# Fitting a nanobody to the helical face of a Cro-like protein

The site on this Cro-like protein posed a mixed chemical problem: nonpolar side chains, which favor burial, lay beside carboxylates, which are costly to remove from water without a polar partner. A binder had to accommodate both.

Target sequence: MNVAICDIIDHMSTLRDYIKSQPRKSRKEWADCFGISRPYLYGLMEGTRHPSLDVALRIADITEGAVPVMAWPNLAAVIRAATPTRQPRQPKRKAGVA

Starting nanobody: DVQLVESGGGLVQAGGSLRLSCAASGFDFEDYLMYWGRQAPGKGREWVSFIIVIADIIAYASSVKGRFTISRDNAKNTLYLQMNNLKPEDTALYYCAKLPLYPSPSGGRSWGQGTQVTVSS

Predicted complex (target, then binder):
Amino acid sequence: MNVAICDIIDHMSTLRDYIKSQPRKSRKEWADCFGISRPYLYGLMEGTRHPSLDVALRIADITEGAVPVMAWPNLAAVIRAATPTRQPRQPKRKAGVA
Amino acid sequence: DVQLVESGGGLVQAGGSLRLSCAASGFDFEDYLMYWGRQAPGKGREWVSFIIVIADIIAYASSVKGRFTISRDNAKNTLYLQMNNLKPEDTALYYCAKLPLYPSPSGGRSWGQGTQVTVSS
């Protein structure tokens, strides 16, 4: 019964994990880098706020794809809803047996 | 392995039009966010337009809305940027890039060498 806690941590951790993996910067410096306020940055890192598409695209570009648009639950839901119901065939991985 | 090759740049008069192409290889176009960026002399890079290919979701920078149109041909794995009503401030090196849609340990941004666009007054 701890799935909800694990899910929250997993979603919360993408931007937070990226920032923790980088050379040290103040929260103001990070917020300026992404073009957002410090309170908004804190909300994004903790998972209590979700970004607009413009902010998510800026974060994805600045982080060079480490924090992609699909890392955000709100945008992932929008993208999935806009994606055709036919499942796209995945790029070829090795034809292995599971 | 991944290759992005831009073309279609050149010198054009203000008010004119150009169409840029980005031929992509080494990855499935549909699995990525694709974008055009630009860098003017002495300035930082800025994004111009994005497309999330699988969902056909498109966004533009405010400076180019209504003048530029991003599109693609999935069969040719090619991205396009139609640029109309060009202004001198659009002068820049234009490049295409890919970004992963999903978190990936090996995923990252790739971009091409770019194509120069110069708009004279």

All structures were computed, and every verdict on binding was a prediction from a modeled interface rather than a measurement. Numbering ran sequentially along each chain, without an antibody scheme.

Initially, the binder's Leu33 and Phe50 met target Leu57, while CDR2 also covered target Ile79, Ala82 and Thr83. CDR3 stretched from target Ala60 to Met70, and binder Tyr35 and Arg109 faced the acidic patch of target Asp61 and Glu64. Each candidate was made from the best design so far, the parent, and compared with it.

## The CDR1 edge and the nonpolar face

Candidate 1 combined Asp28Ile with Ala55Trp and was predicted to diminish binding. In the parent, binder Asp28 touched target Pro91, and binder Ala55 sat against target Ile79 and Ala82. The candidate could not be placed reliably. An indole may have been too large for the space a methyl group had filled, but neither mutation was tested alone.

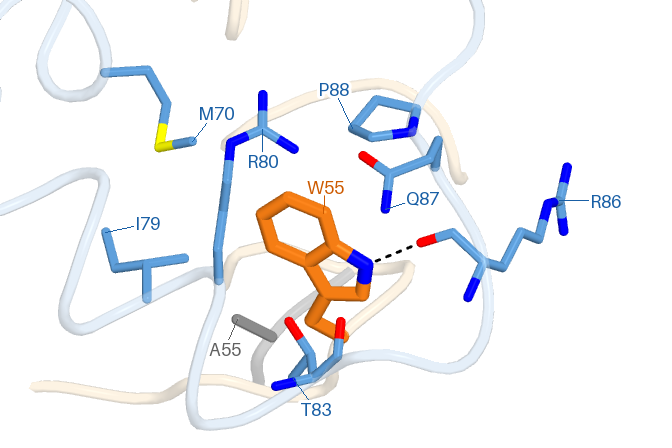
Ala55Trp is shown with the old side chain gray, the new one orange, and target residues, including Ile79 and Thr83, blue. The close-ups each come from a single predicted structure, whose polar contacts are dashed; the description keeps to bonds found in a majority of the models.

Candidate 2, Phe50Leu with Tyr102Ile, was predicted to be tolerated, with no clear gain, so the parent stayed. Binder Leu50 still met target Leu57 and also reached Leu53, whereas binder Ile102 only grazed target Pro68 and Met70, the latter once covered by tyrosine. The binder shifted, bringing its Leu33 against target Val69 and its Trp47 into a hydrogen bond with target Asp54. Gains and losses may have canceled.

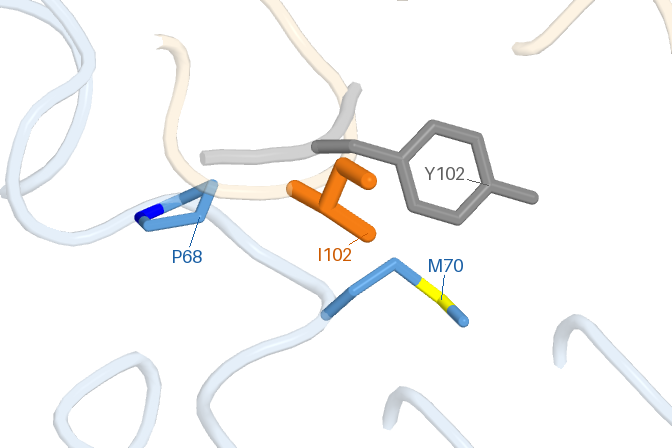
Tyr102Ile is shown beside target Pro68 and Met70.

## CDR3 along the target surface

Candidate 3 carried Arg109Asn alone, and predicted binding was weaker. Arginine had formed salt bridges with target Asp61 and Glu64 and hydrogen bonds to the backbone of both. In a shifted pose, the shorter, neutral asparagine merely rested against Glu64, apparently with nothing to make up for those losses.

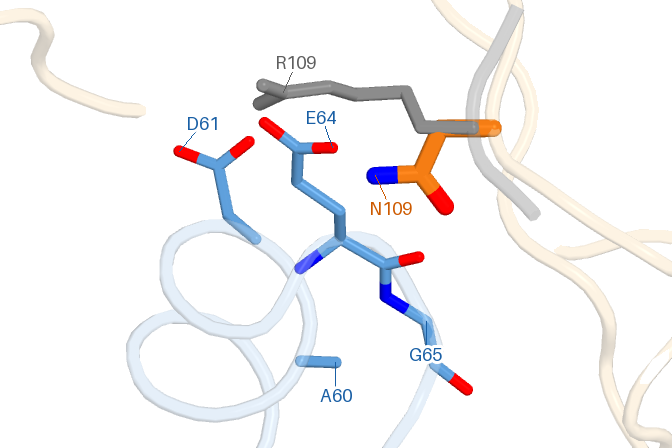
Arg109Asn is shown near target Asp61 and Glu64.

Leu99Ala, Leu101Ile and Pro103Lys, together in candidate 4, were expected to reduce affinity sharply. Binder Leu99 had contacted target Ala60 and Glu64, and binder Pro103 had met target Pro68. Between them, Leu101 had lain against target Met70, their backbones hydrogen-bonded. No dependable pose emerged. Changing size, branching and rigidity at once plausibly disturbed the loop's fit.

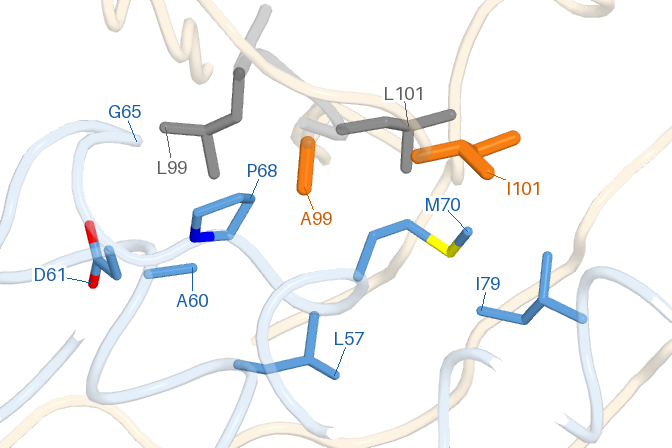
Leu101Ile and Leu99Ala are shown with target residues including Ala60, Pro68 and Met70.

## Around target Leu57 and Asp61

Candidate 5 introduced Tyr35Lys, Asp56Asn and Ile57Leu, was predicted to boost binding, and became the parent. Binder Lys35 formed a salt bridge with target Asp61 where tyrosine had offered a hydrogen bond. Binder position 56 had no stable contact before or after, while position 57 traded packing against target Ile79 and Ala82 for light contact with Leu53 and Ile79. As the pose moved, binder Leu99 left target Ala60, and binder Arg109 lost its backbone bond to target Glu64. Charge pairing was an attractive explanation, although the lysine's contribution was not isolated.

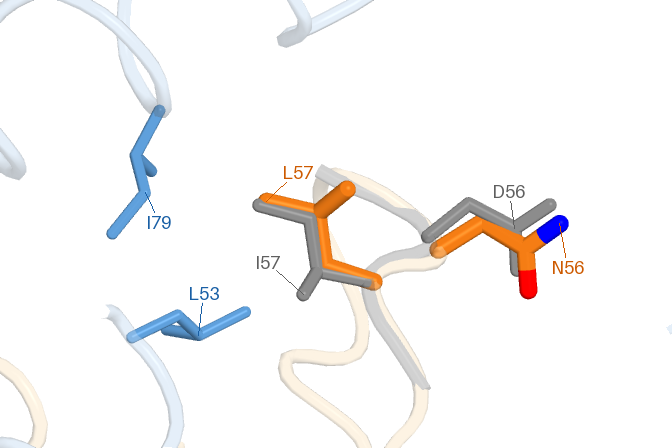
Ile57Leu and Asp56Asn are shown with target Leu53 and Ile79, the old binder superimposed on the new pose.

Candidate 6 paired Phe50Asn with Leu101Phe and was predicted to be very damaging. Binder Phe50 had covered target Leu57 and Asp61, and binder Leu101 had fitted against target Met70. Without a trustworthy new pose, two causes remained plausible: a small amide was poor cover for a leucine, or a rigid ring crowded the backbone pairing at Met70.

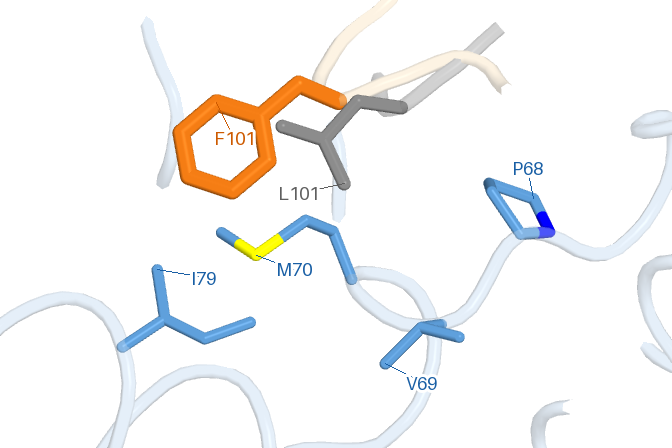
Leu101Phe is shown among target Pro68, Val69, Met70 and Ile79.

With Leu99Asp alone, candidate 7 had far weaker predicted binding. The leucine had rested against target Glu64, and the mutant's placement was uncertain. A carboxylate here would have faced an already acidic patch, so repulsion and the cost of shedding water were likely causes.

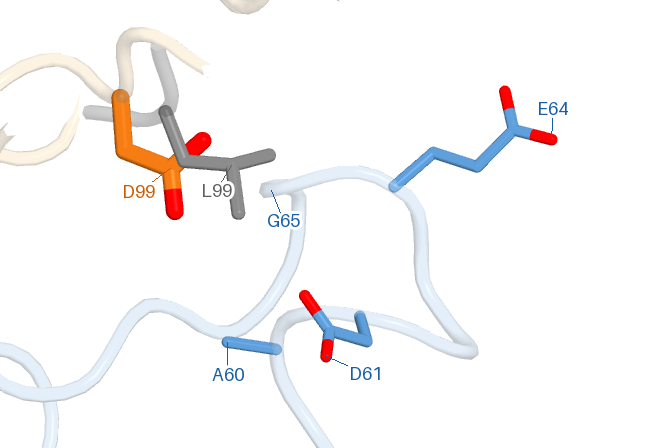
Leu99Asp is shown with target Ala60, Asp61, Glu64 and Gly65.

Candidate 8 carried Lys35Tyr, Ala55Ser and Asn56Asp, a set predicted to be very harmful. The salt bridge to target Asp61 reverted to a hydrogen bond, binder Ser55 touched target Thr83 as well as Ala82, and binder position 56 still lacked a partner. In the altered pose, binder Trp47 met target Asp54 and Leu57, binder Phe50 exchanged target Asp61 for Leu53, and binder Leu99 left target Glu64. A more negative binder probably suited this site less well, though serine could have contributed.

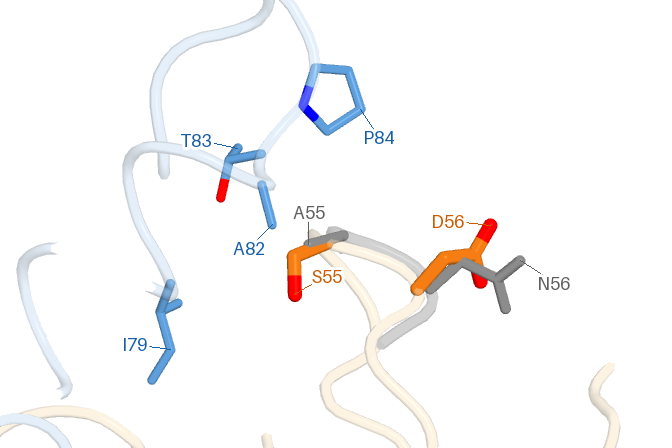
Ala55Ser and Asn56Asp are shown with target Ile79, Ala82, Thr83 and Pro84, the old binder superimposed on the new pose.

## CDR1 and its neighboring loops

Candidate 9, Phe29Ile with Glu30Asp, was expected to enhance affinity, and both mutations were carried forward. Neither position held a steady target contact before or after, so the contacts did not explain the gain.

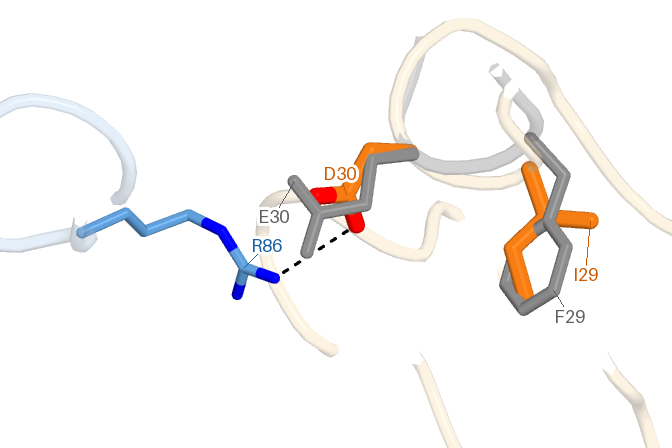
Glu30Asp and Phe29Ile are shown with target Arg86, the old binder superimposed on the new pose.

Lys35Arg and Ala55Met, in candidate 10, were predicted to diminish binding greatly. The parent's Lys35 paired with target Asp61, and its Ala55 lay against target Ile79 and Ala82. The new complex could not be modeled with confidence. Since the charge was preserved, shape was the likelier problem, whether from the broader guanidinium group or from methionine crowding the helix.

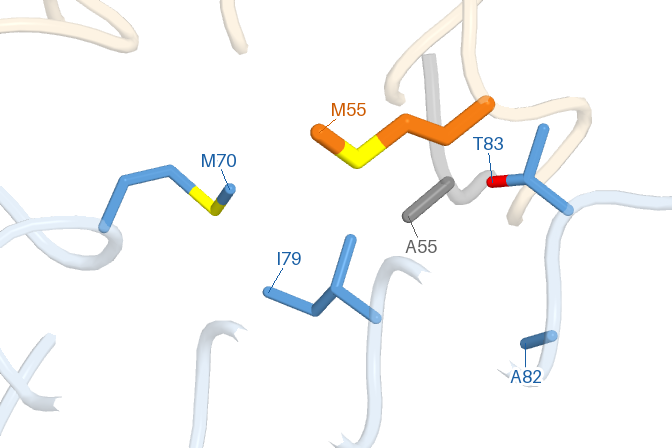
Ala55Met is shown with target Met70, Ile79, Ala82 and Thr83.

Candidate 11 combined Lys35Tyr, Leu57Ile and Tyr102Glu, and predicted binding was much weaker. Binder position 35 again exchanged its salt bridge to target Asp61 for a hydrogen bond. Binder Ile57 settled against target Ile79 and Ala82 where leucine had only brushed the surface, and binder Glu102 put a charge where an aromatic ring had met target Met70. The pose shifted, restoring the two CDR3 contacts lost in candidate 5, but binder Phe50 left target Asp61 and binder Asp31 lost a salt bridge to target Arg89. Losing lysine, adding glutamate, or both could have outweighed the recovered packing.

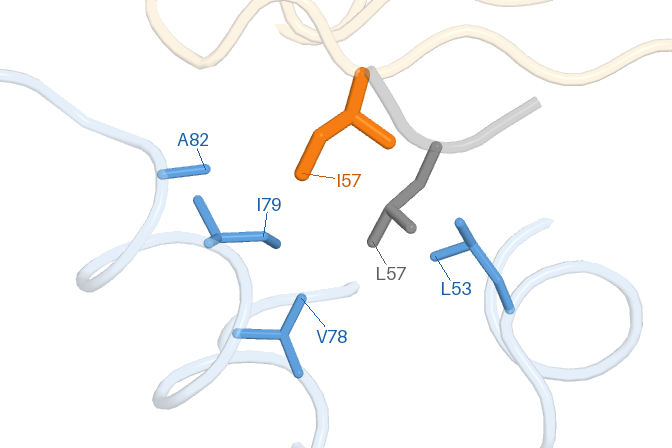
Leu57Ile is shown with target Leu53, Val78, Ile79 and Ala82.

Candidate 12 brought together Leu33Arg, Ile52Met and Leu101Trp and was expected to reduce affinity severely. The original side chains had met target Leu57, Ile79 and Met70, respectively, all nonpolar partners. No reliable pose was found, leaving buried charge and excess bulk as possible causes.

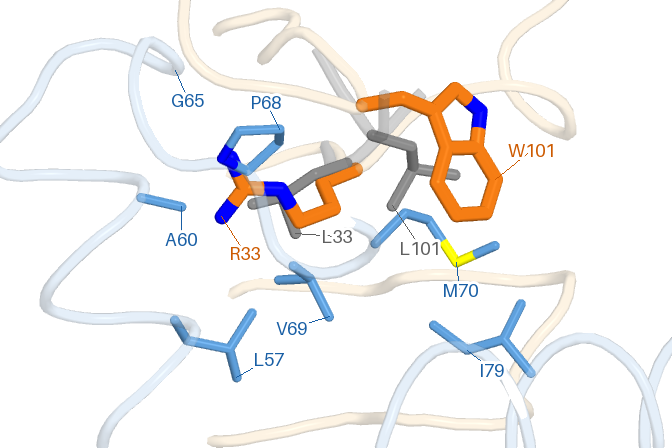
Leu101Trp and Leu33Arg are laid onto the parent's pose, near target residues including Leu57, Val69 and Met70.

Asp30Ser, the only mutation in candidate 13, was predicted to be harmless but offered no clear advantage, and it was not kept. Neither residue engaged the target steadily, and the result suggested that this position did not need a negative charge.

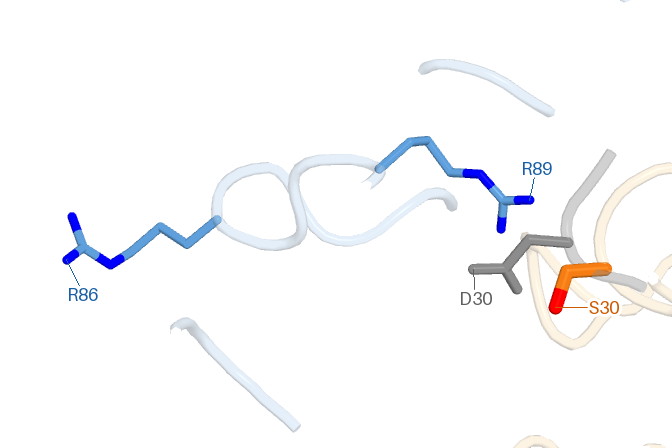
Asp30Ser is shown with target Arg86 and Arg89.

## Target Glu64 and the rim of the site

Candidate 14 carried Arg109Pro, was predicted to be advantageous, and became the parent. Proline gave up the salt bridge to target Glu64 and scarcely reached that residue. The binder shifted, bringing its framework Trp111 against target Glu64 and separating its Asp31 from target Arg89. Proline's restricted backbone may have favored this arrangement. Asparagine had brought no such compensation, although it was tested in a parent lacking Lys35.

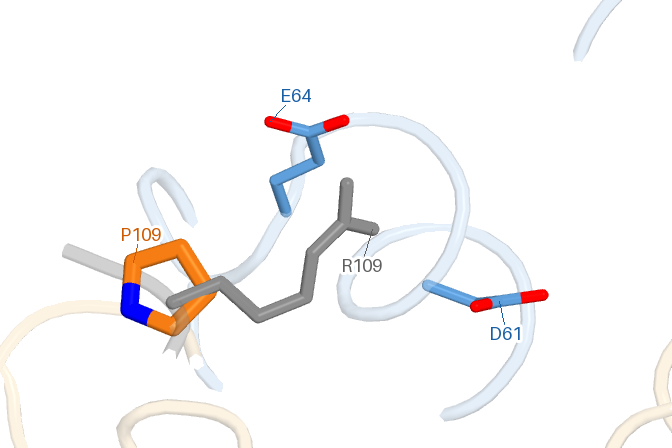
Arg109Pro is shown beside target Asp61 and Glu64.

In candidate 15, Leu57Ile left predicted binding about the same, and the parent kept its leucine. The side chain moved from target Leu53 to Ile79, binder Ala55 lost contact with that Ile79, and binder Asp31 regained its salt bridge to target Arg89. Either isomer seemed adequate, which pointed toward the other mutations as the causes in candidates 5 and 11.

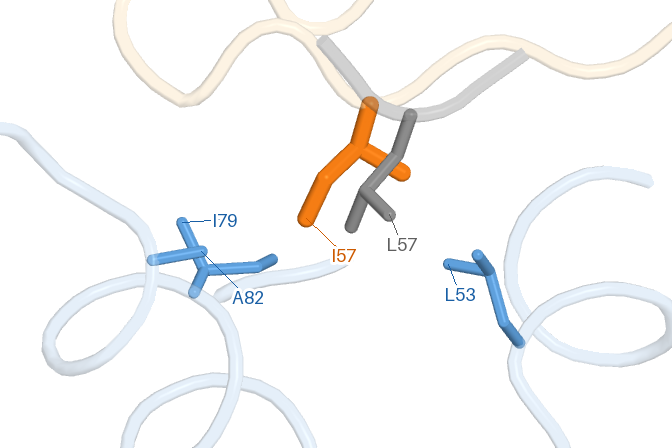
Leu57Ile is shown with target Leu53, Ile79 and Ala82.

Candidate 16 combined Asp31Gln, Pro103Arg and Pro105Tyr and was predicted to be harmful. Binder position 103 left target Pro68 and Met70 to touch and hydrogen-bond with target Thr14. Binder position 105 lost a faint contact with target Asp10, and binder position 31 had no steady partner either way. The new polar contact may not have repaid the lost nonpolar packing, and removing two prolines may have loosened the loop.

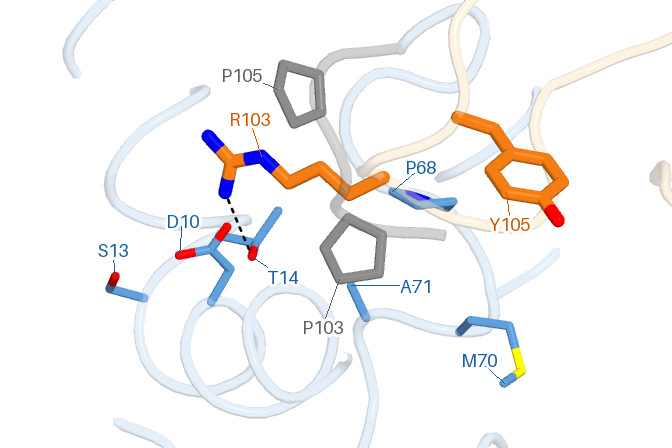
Pro103Arg and Pro105Tyr are shown with target residues including Asp10, Thr14, Pro68 and Met70.

## The whole interface

The best design was candidate 14, with a confidently modeled interface and far stronger predicted binding than the start. It carried Phe29Ile, Glu30Asp, Tyr35Lys, Asp56Asn, Ile57Leu and Arg109Pro.

Final sequence: DVQLVESGGGLVQAGGSLRLSCAASGFDIDDYLMKWGRQAPGKGREWVSFIIVIANLIAYASSVKGRFTISRDNAKNTLYLQMNNLKPEDTALYYCAKLPLYPSPSGGPSWGQGTQVTVSS

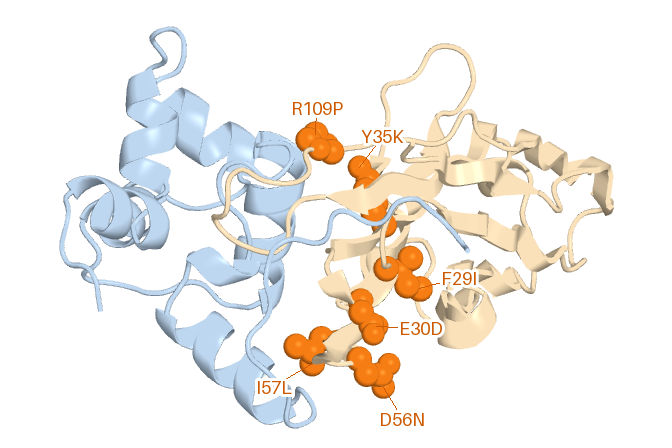
The final complex is shown with the target pale blue, the binder pale orange, and side chains that differ from the start as orange spheres.

The predictions favored close nonpolar packing around a well-placed positive charge, binder Lys35 opposite target Asp61, though that lysine was never varied alone. Binder Leu33 and Phe50 covered target Leu57. Binder Ile52, Ile54 and a small Ala55 followed the surface from target Ile79 to Thr83, and binder position 57 accepted leucine or isoleucine. In CDR3, the favored run was Leu99, Pro100, Leu101, Tyr102 and Pro103, with a backbone hydrogen bond from Leu101 to target Met70. With Lys35 present, proline was preferred to arginine at binder position 109, and Trp111 then met target Glu64.

The clearest thing to avoid was a negative charge at binder position 99. Combined mutations also argued, less directly, against bulk at binder positions 55 and 101, a small polar residue at 50, and charges at 33, 102 or 103.